Changing a nanobody against a Kribbella TraR/DksA regulator

The target, a TraR/DksA family transcriptional regulator from Kribbella (possibly one domain of it): MTTDVGRTQHASEPEARQRLEHERNSRLTQLRAIEDGAPHTEDELQPAHTASIQRVLEEIDSAGQRLAHGSYGTCKRCRRAVPVERLEILPYVALCVACQERAI

The starting nanobody: QVQLQESGGGLVQPGGSLRLSCIASGRTFSIDVMGWFRQVPGKERTFVSGIGLSGGSTYYVNSVKGRFTISRDRAKNTVYLQMNSLKPEDTAVYYCAAYDPGTMADYWGQGTQVTVSS

A model of the two together, with the target as the first chain:
């Protein structure tokens, strides 16, 4: 059993910040490619792709605020730790899987 | 509306290999991550492996590193989990999962059984 719930917020802050910045830069690059009219970004679903990217950017900014306030890694709904593995692949998520499925 | 369909499970001896497939269909254009979880009866699903569809980064739980490989075929909207050097403790139902930030939803397949026994 992993017991690093509270320590994940403090022990991994530089790693989480770096991960969030990496994800942010990736999405900004994608938006710039769409705005520049790159050939592969001209499909008919482009407005929905843009909205999805912008949503991720909003979630990244929100995760950065949680990191600054010391609540990163804690599920906003149930207050239990978000598993480290979930944060590795989705560093911007605010909810554990169970609370995400129950969407309030 | 995303549907995930797993396949490739089965019975295999310790040390053997299996390849799981997960085909995504529906409104898949905004899915940000796909991956695999596994569940033993009476326990919660646990993460196995994931792949970021934006940048292609791969992730693995420590117990499968070096043995399992996740990959994707973008043309077929399919994610694969190549499982080598299988052990009895890998026995579980394996679920494909996807996260869509546009709908703020996790999606799950129905699961495929992997059984490793001699």
């Amino acid at each position: 059993m992993t017991t690093d719930v509270g320590r994940t917020q403090h022990a991994s802050e530089p790693e989480a910040r770096q991960r969030l910045e990496h994800e942010r830069n990736s999405r900004l690059t994608q938006l710039r490619a769409i705005e520049d009219g790159a050939p592969h970004t001209e499909d008919e679903l482009q407005p929905a792709h843009t909205a999805s990217i912008q949503r991720v950017l909003e979630e990244i900014d929100s995760a950065g605020q949680r990191l600054a306030h010391g609540s990163y890694g804690t599920c906003k709904r149930c207050r239990r730790a978000v598993p480290v593995e979930r944060l590795e692949i989705l560093p911007y998520v605010a909810l554990c899987v169970a609370c995400q499925e129950r969407a309030i | 509306q995303v549907q995930l369909q797993e396949s490739g499970g089965g019975l295999v001896q310790p040390g053997g290999s299996l390849r799981l497939s997960c085909i995504a269909s529906g409104r898949t254009f905004s899915i940000d991550v796909m991956g695999w979880f596994r569940q033993v009866p009476g326990k919660e699903r646990t993460f196995v492996s994931g792949i970021g569809l934006s940048g292609g980064s791969t992730y693995y739980v420590n117990s499968v590193k070096g043995r399992f490989t996740i990959s994707r075929d973008r043309a077929k909207n399919t994610v694969y989990l190549q499982m080598n050097s299988l052990k009895p403790e890998d026995t579980a139902v394996y679920y494909c999962a996807a996260y869509d930030p546009g709908t703020m939803a996790d999606y799950w397949g129905q699961g495929t059984q992997v059984t490793v026994s001699s």

The site combines several target helices with a loop spanning L90 to V93. Hydrophobic I89, L90 and Y92 lie among charged residues such as R27, R86 and E88, and the nanobody reaches the site with all three binding loops (CDRs) and some framework. Numbering is sequential along each chain, without an antibody scheme. All structures and binding outcomes here are computed, not measured. Each candidate is built on and compared with the best design so far, called the parent sequence, and changes are always in the binder.

Candidate 1. Y59K/Y99Q/D106Q makes for a worse predicted binder. In the parent sequence, Y59 in CDR2 packs against target E88 and I89. In CDR3, Y99 rests on target L90, Y92 and Q100, and D106 forms a salt bridge with target R86. The candidate has no reliable pose, perhaps because flexible polar side chains cover hydrophobic surface less well than rings.

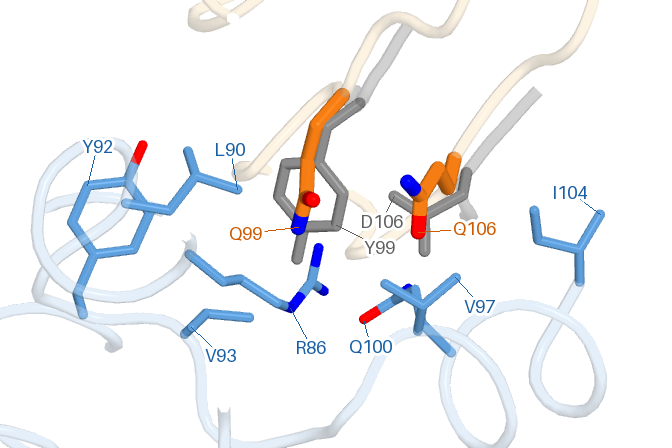
Y99Q and D106Q near target R86, L90, Y92 and Q100, with old side chains gray, new ones orange and target residues blue. These views use one predicted model apiece and draw its polar contacts as dashes; some don't hold up in repeat predictions, and the text doesn't count them.

Candidate 2. G52K/Y99F is predicted to outperform the parent sequence and replaces it. G52 in CDR2 has no steady contact, whereas K52 forms a salt bridge with target E23, packs on target I89 and hydrogen-bonds to its backbone. F99 stays on target L90 and Y92. The lysine's new contacts plausibly outweigh its nearness to positively charged target R27 and the loss of binder S54's hydrogen bond to target Q30, though neither change is tested alone.

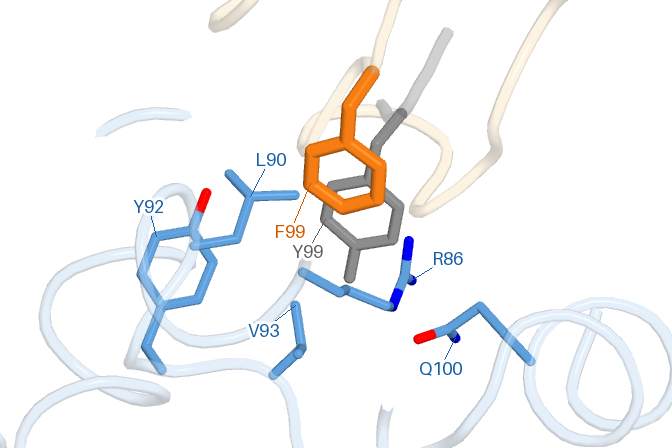
Y99F with target L90, Y92, V93 and Q100.

Candidate 3. If T28Q/S57N is introduced, predicted binding stays about the same. Neither position, in CDR1 and CDR2 respectively, touches the target steadily before or after. Binder A105 picks up packing on target I104, but the parent sequence stays.

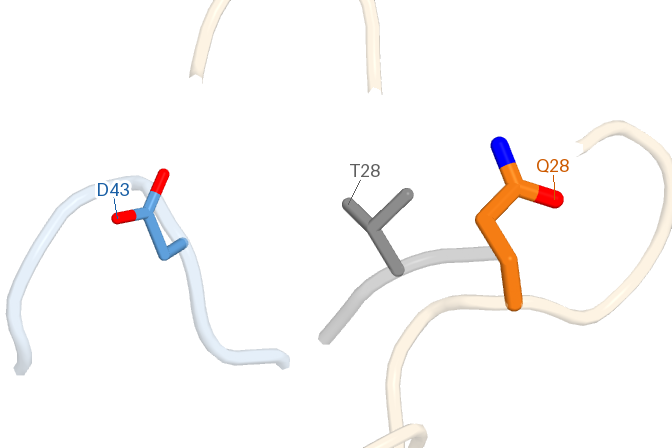
T28Q with target D43.

Candidate 4. Following S57K/F99I, the modelled complex is less stable. S57 has no steady contact to lose, while F99 covers target L90 and Y92. The new pose is uncertain, but branched isoleucine may be a poor substitute for a flat ring.

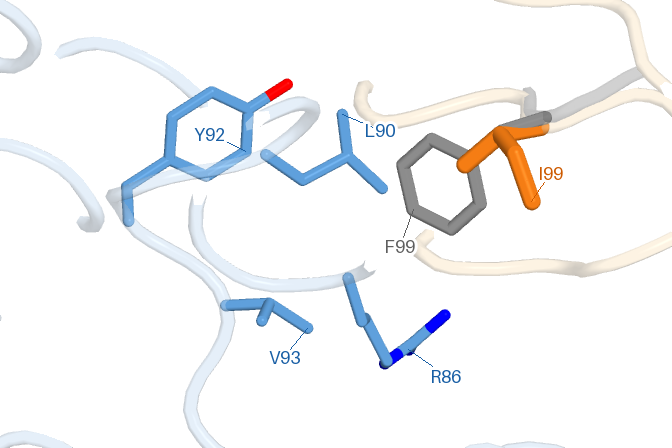
F99I with target R86, L90, Y92 and V93.

Candidate 5. F29Q/P101E/M104K yields a far worse predicted binder. F29 in CDR1 packs on target A48, while P101 and M104 in CDR3 pack on target V56 and R55. All become polar or charged, and no dependable pose emerges. Lysine could be repelled by target R55, and losing proline may loosen the loop.

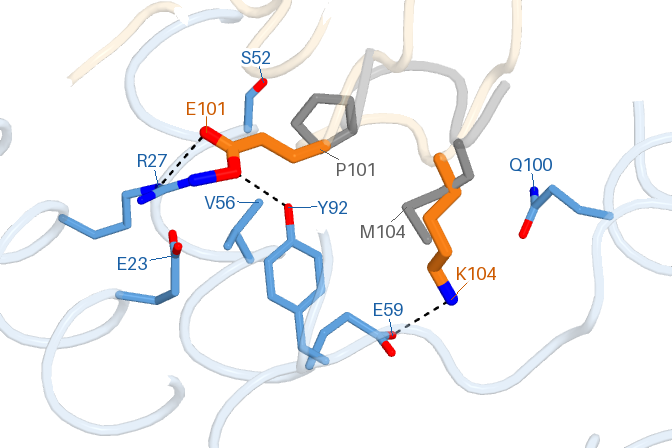
P101E and M104K with target S52, V56, E59 and Q100.

Candidate 6. F29N/G102R is predicted to perform like the parent sequence, which is kept. N29 only grazes target A48 and H49, so the ring at 29 seems dispensable here. In CDR3, the backbone hydrogen bond from position 102 moves from target S52 to R55; such a bond needs no particular side chain.

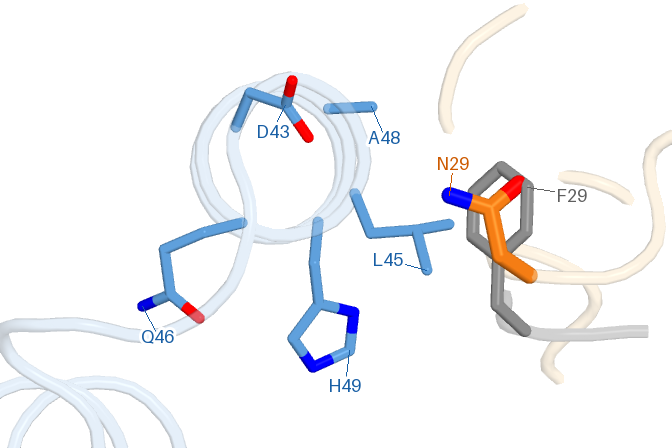
F29N with target L45, A48 and H49.

Candidate 7. With V33I/G102R/M104L, binding is expected to weaken sharply. V33 in CDR1 packs on target I89 and L90, and M104 on target R55, but the candidate cannot be placed with confidence. G102R is tolerated in candidate 6, which shifts suspicion to the other changes, conservative as they look.

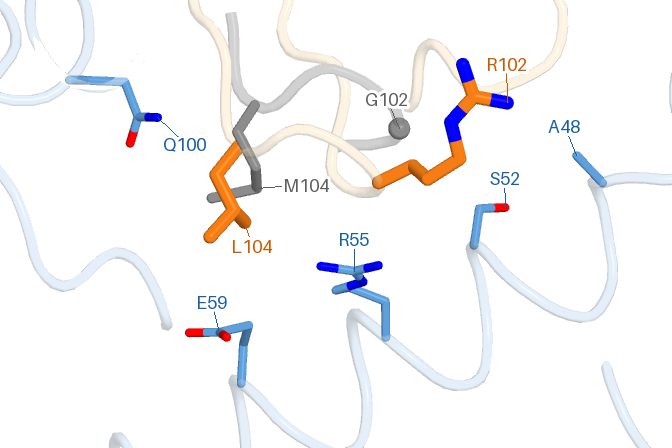
M104L and G102R with target S52, R55, E59 and Q100.

Candidate 8. After F99V/A105L, the computed complex is much less stable, with no trustworthy pose. Valine is probably too short to cover target L90 and Y92 as F99 does. Leucine also adds bulk at a CDR3 position without steady contact, so the cause is unresolved.

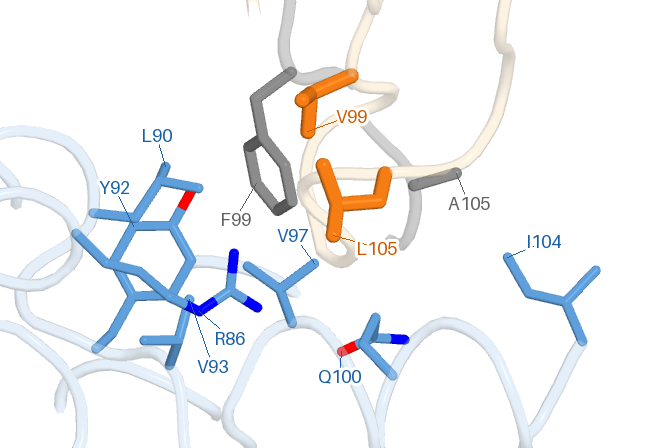
F99V and A105L with target L90, Y92, V97 and I104.

Candidate 9. K52I/D106E makes a much poorer predicted binder, whose pose is unsettled. Isoleucine cannot reproduce K52's salt bridge to target E23 or its side-chain hydrogen bonding. Glutamate keeps the charge that D106 offers target R86, although its extra length could disturb the pairing.

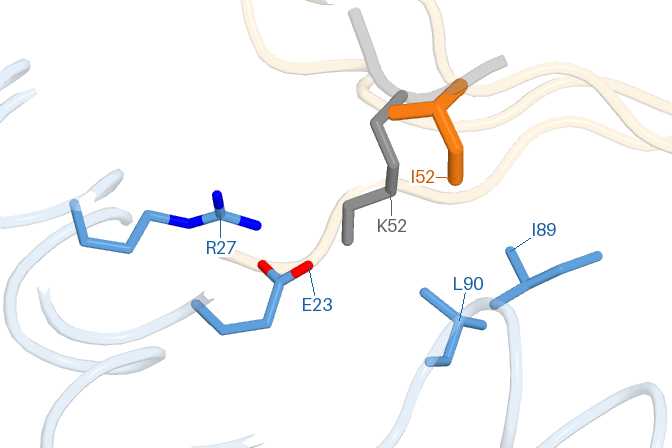
K52I with target E23, R27, I89 and L90.

Candidate 10. Y59T/D106F roughly matches the parent sequence in prediction and is not adopted. T59 hydrogen-bonds to target E88 and still packs on I89. F106 trades the salt bridge for packing on target R86, V97 and Q100, while binder F47 loses contact with target I89. Gains and losses may cancel.

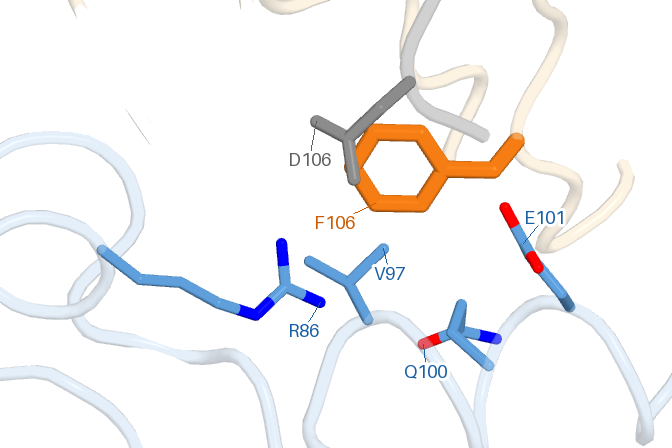
D106F with target R86, V97, Q100 and E101.

Candidate 11. If F29H/F99L/M104Y is introduced, predicted binding falls steeply. F29's contact with target A48 already looks expendable. Likelier causes are the missing ring over target L90 and Y92, or a rigid tyrosine replacing the pliable methionine against target R55. The pose is too uncertain to decide.

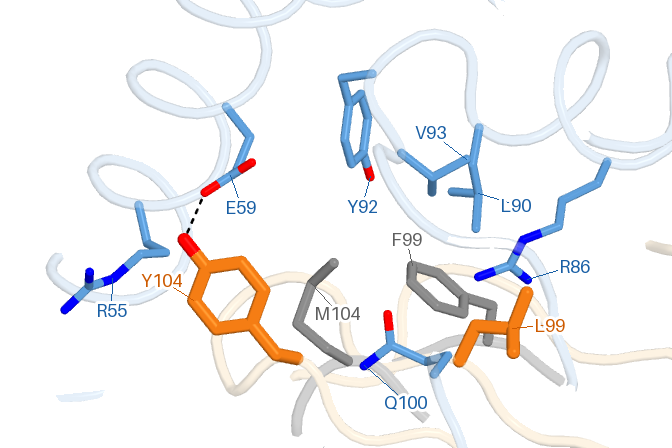
M104Y and F99L with target R55, E59, L90 and Y92.

Candidate 12. Following V33F/P101A/T103G, the modelled complex is far less stable and lacks a convincing pose. The side chain facing target I89 and L90 grows, and the proline on target V56 disappears. T103 has no steady contact, but gaining glycine while losing proline could leave CDR3 too flexible.

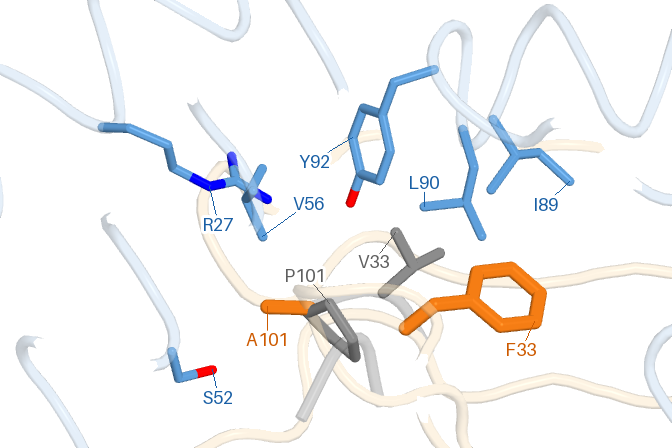
P101A and V33F with target V56, I89, L90 and Y92.

Candidate 13. P101K/M104S/D106N gives a far weaker predicted binder. It replaces the CDR3 residues that pack on target V56 and R55 and removes the charge facing target R86. No firm pose results. Since candidate 10 manages without that charge, positions 101 and 104 are the stronger suspects.

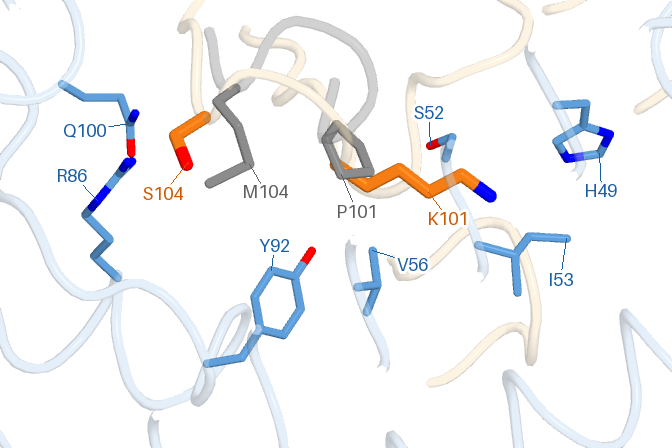
P101K and M104S, laid onto the earlier design's pose, with target S52, V56, R86 and Q100.

Candidate 14. F29L/F99L/G102E is predicted to fall far short of the parent sequence. Leucines replace the rings on target A48 and on target L90 and Y92, and glutamate replaces the glycine bonded to target S52. The new contacts are unknown, but losing the ring at 99 again accompanies a poor result.

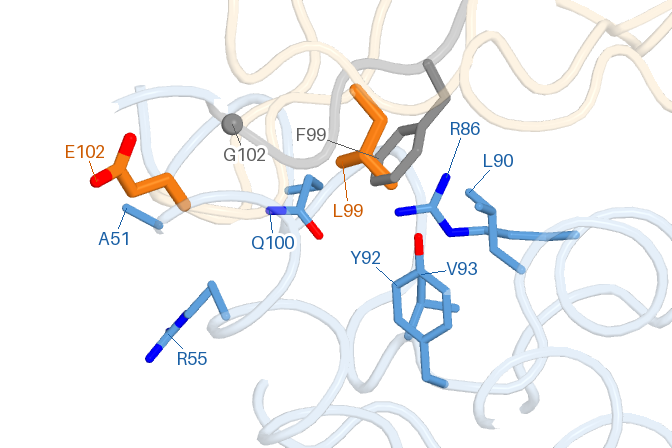
F99L and G102E with target R55, L90, Y92 and V93.

Candidate 15. With Y59W/A105R, binding is expected to improve greatly, and this becomes the parent sequence. W59 packs on target E88 and I89 as tyrosine does, with a broader ring. R105 reaches target I104, which A105 does not steadily touch, and binder D32 gains packing on target L90. Extra buried surface may explain the gain, but its source is not isolated.

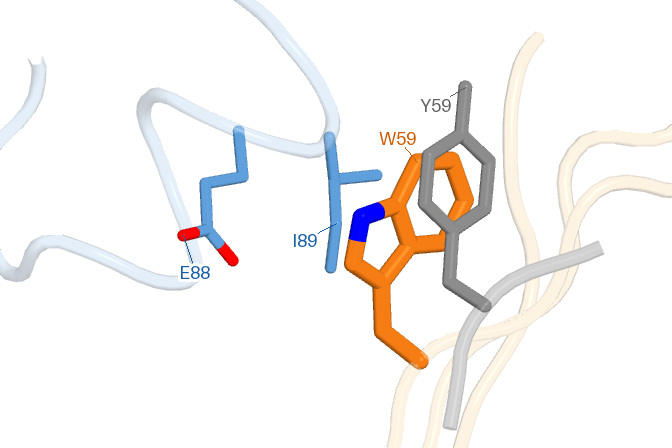
Y59W with target E88 and I89.

Candidate 16. After W59Y/F99Y/D106N, the computed complex is about equally stable, so the parent sequence stays. Y59 keeps target E88 and I89, and Y99 keeps target L90, Y92, V93 and Q100. N106 gives up the salt bridge to target R86 and packs on target Q100. Undoing the tryptophan without an overall loss hints that R105 matters, though the other changes could be compensating.

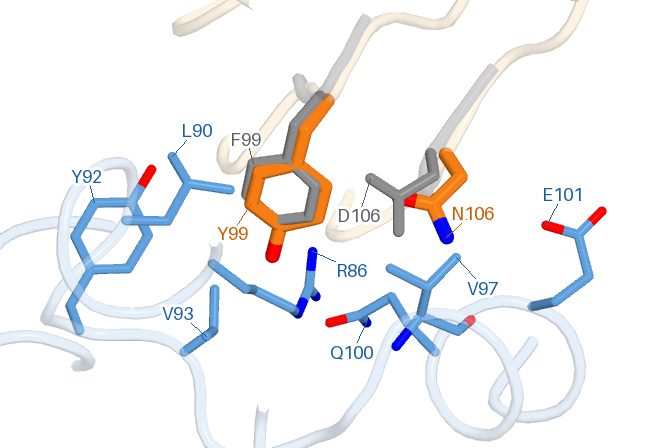
F99Y and D106N with target R86, L90, Y92 and Q100.

Candidate 17. V33F/G50A/T103D makes for a better predicted binder and is carried forward. F33 sets a larger side chain on target I89 and L90, A50 in CDR2 adds a methyl group against target I89, and D103 has no steady contact. Fuller hydrophobic packing is a plausible explanation. V33F also appears in candidate 12, so that loss may stem from its CDR3 changes.

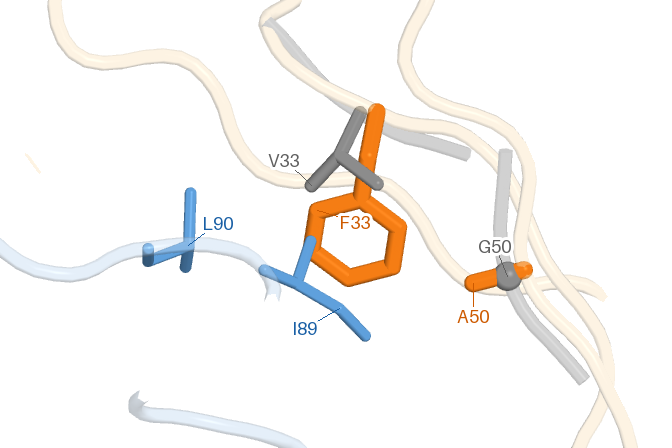
V33F and G50A with target I89 and L90.

Candidate 17 is the best design overall, with a confidently modelled interface and far better predicted binding than the start. It carries V33F/G50A/G52K/Y59W/Y99F/T103D/A105R.

Its sequence: QVQLQESGGGLVQPGGSLRLSCIASGRTFSIDFMGWFRQVPGKERTFVSAIKLSGGSTWYVNSVKGRFTISRDRAKNTVYLQMNSLKPEDTAVYYCAAFDPGDMRDYWGQGTQVTVSS

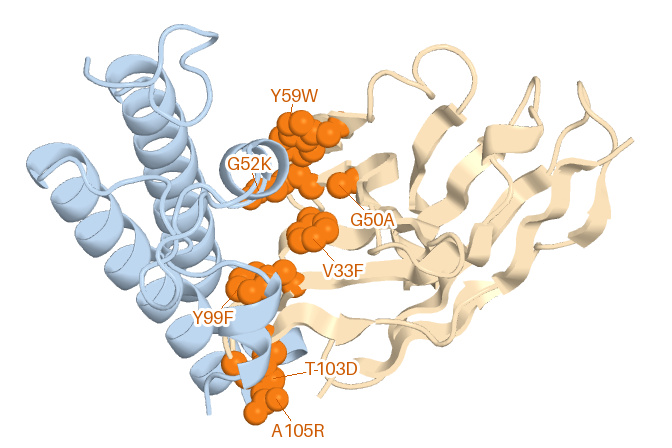
The final complex, with the target pale blue, the binder pale orange and side chains that differ from the start as orange spheres.

The predictions favor a binder that covers target I89, L90 and Y92 with hydrophobic side chains: aromatic F33, F47 and W59, small A50, and phenylalanine or tyrosine at 99. Around that core, they favor lysine at 52, paired with target E23, while binder D32 retains its bonds to target R27 and Y92. They also favor keeping P101 against target V56 and M104 against target R55 and E59. R105 accompanies the largest gain, although it has no steady contact in the final model. Binder positions 29 and 106 accept some quite different side chains.

The changes to avoid appear to be a nonaromatic residue at 99 and replacement of K52, P101 or M104. Every candidate with one of these is predicted to bind worse, though always alongside other changes, so each warning remains an inference.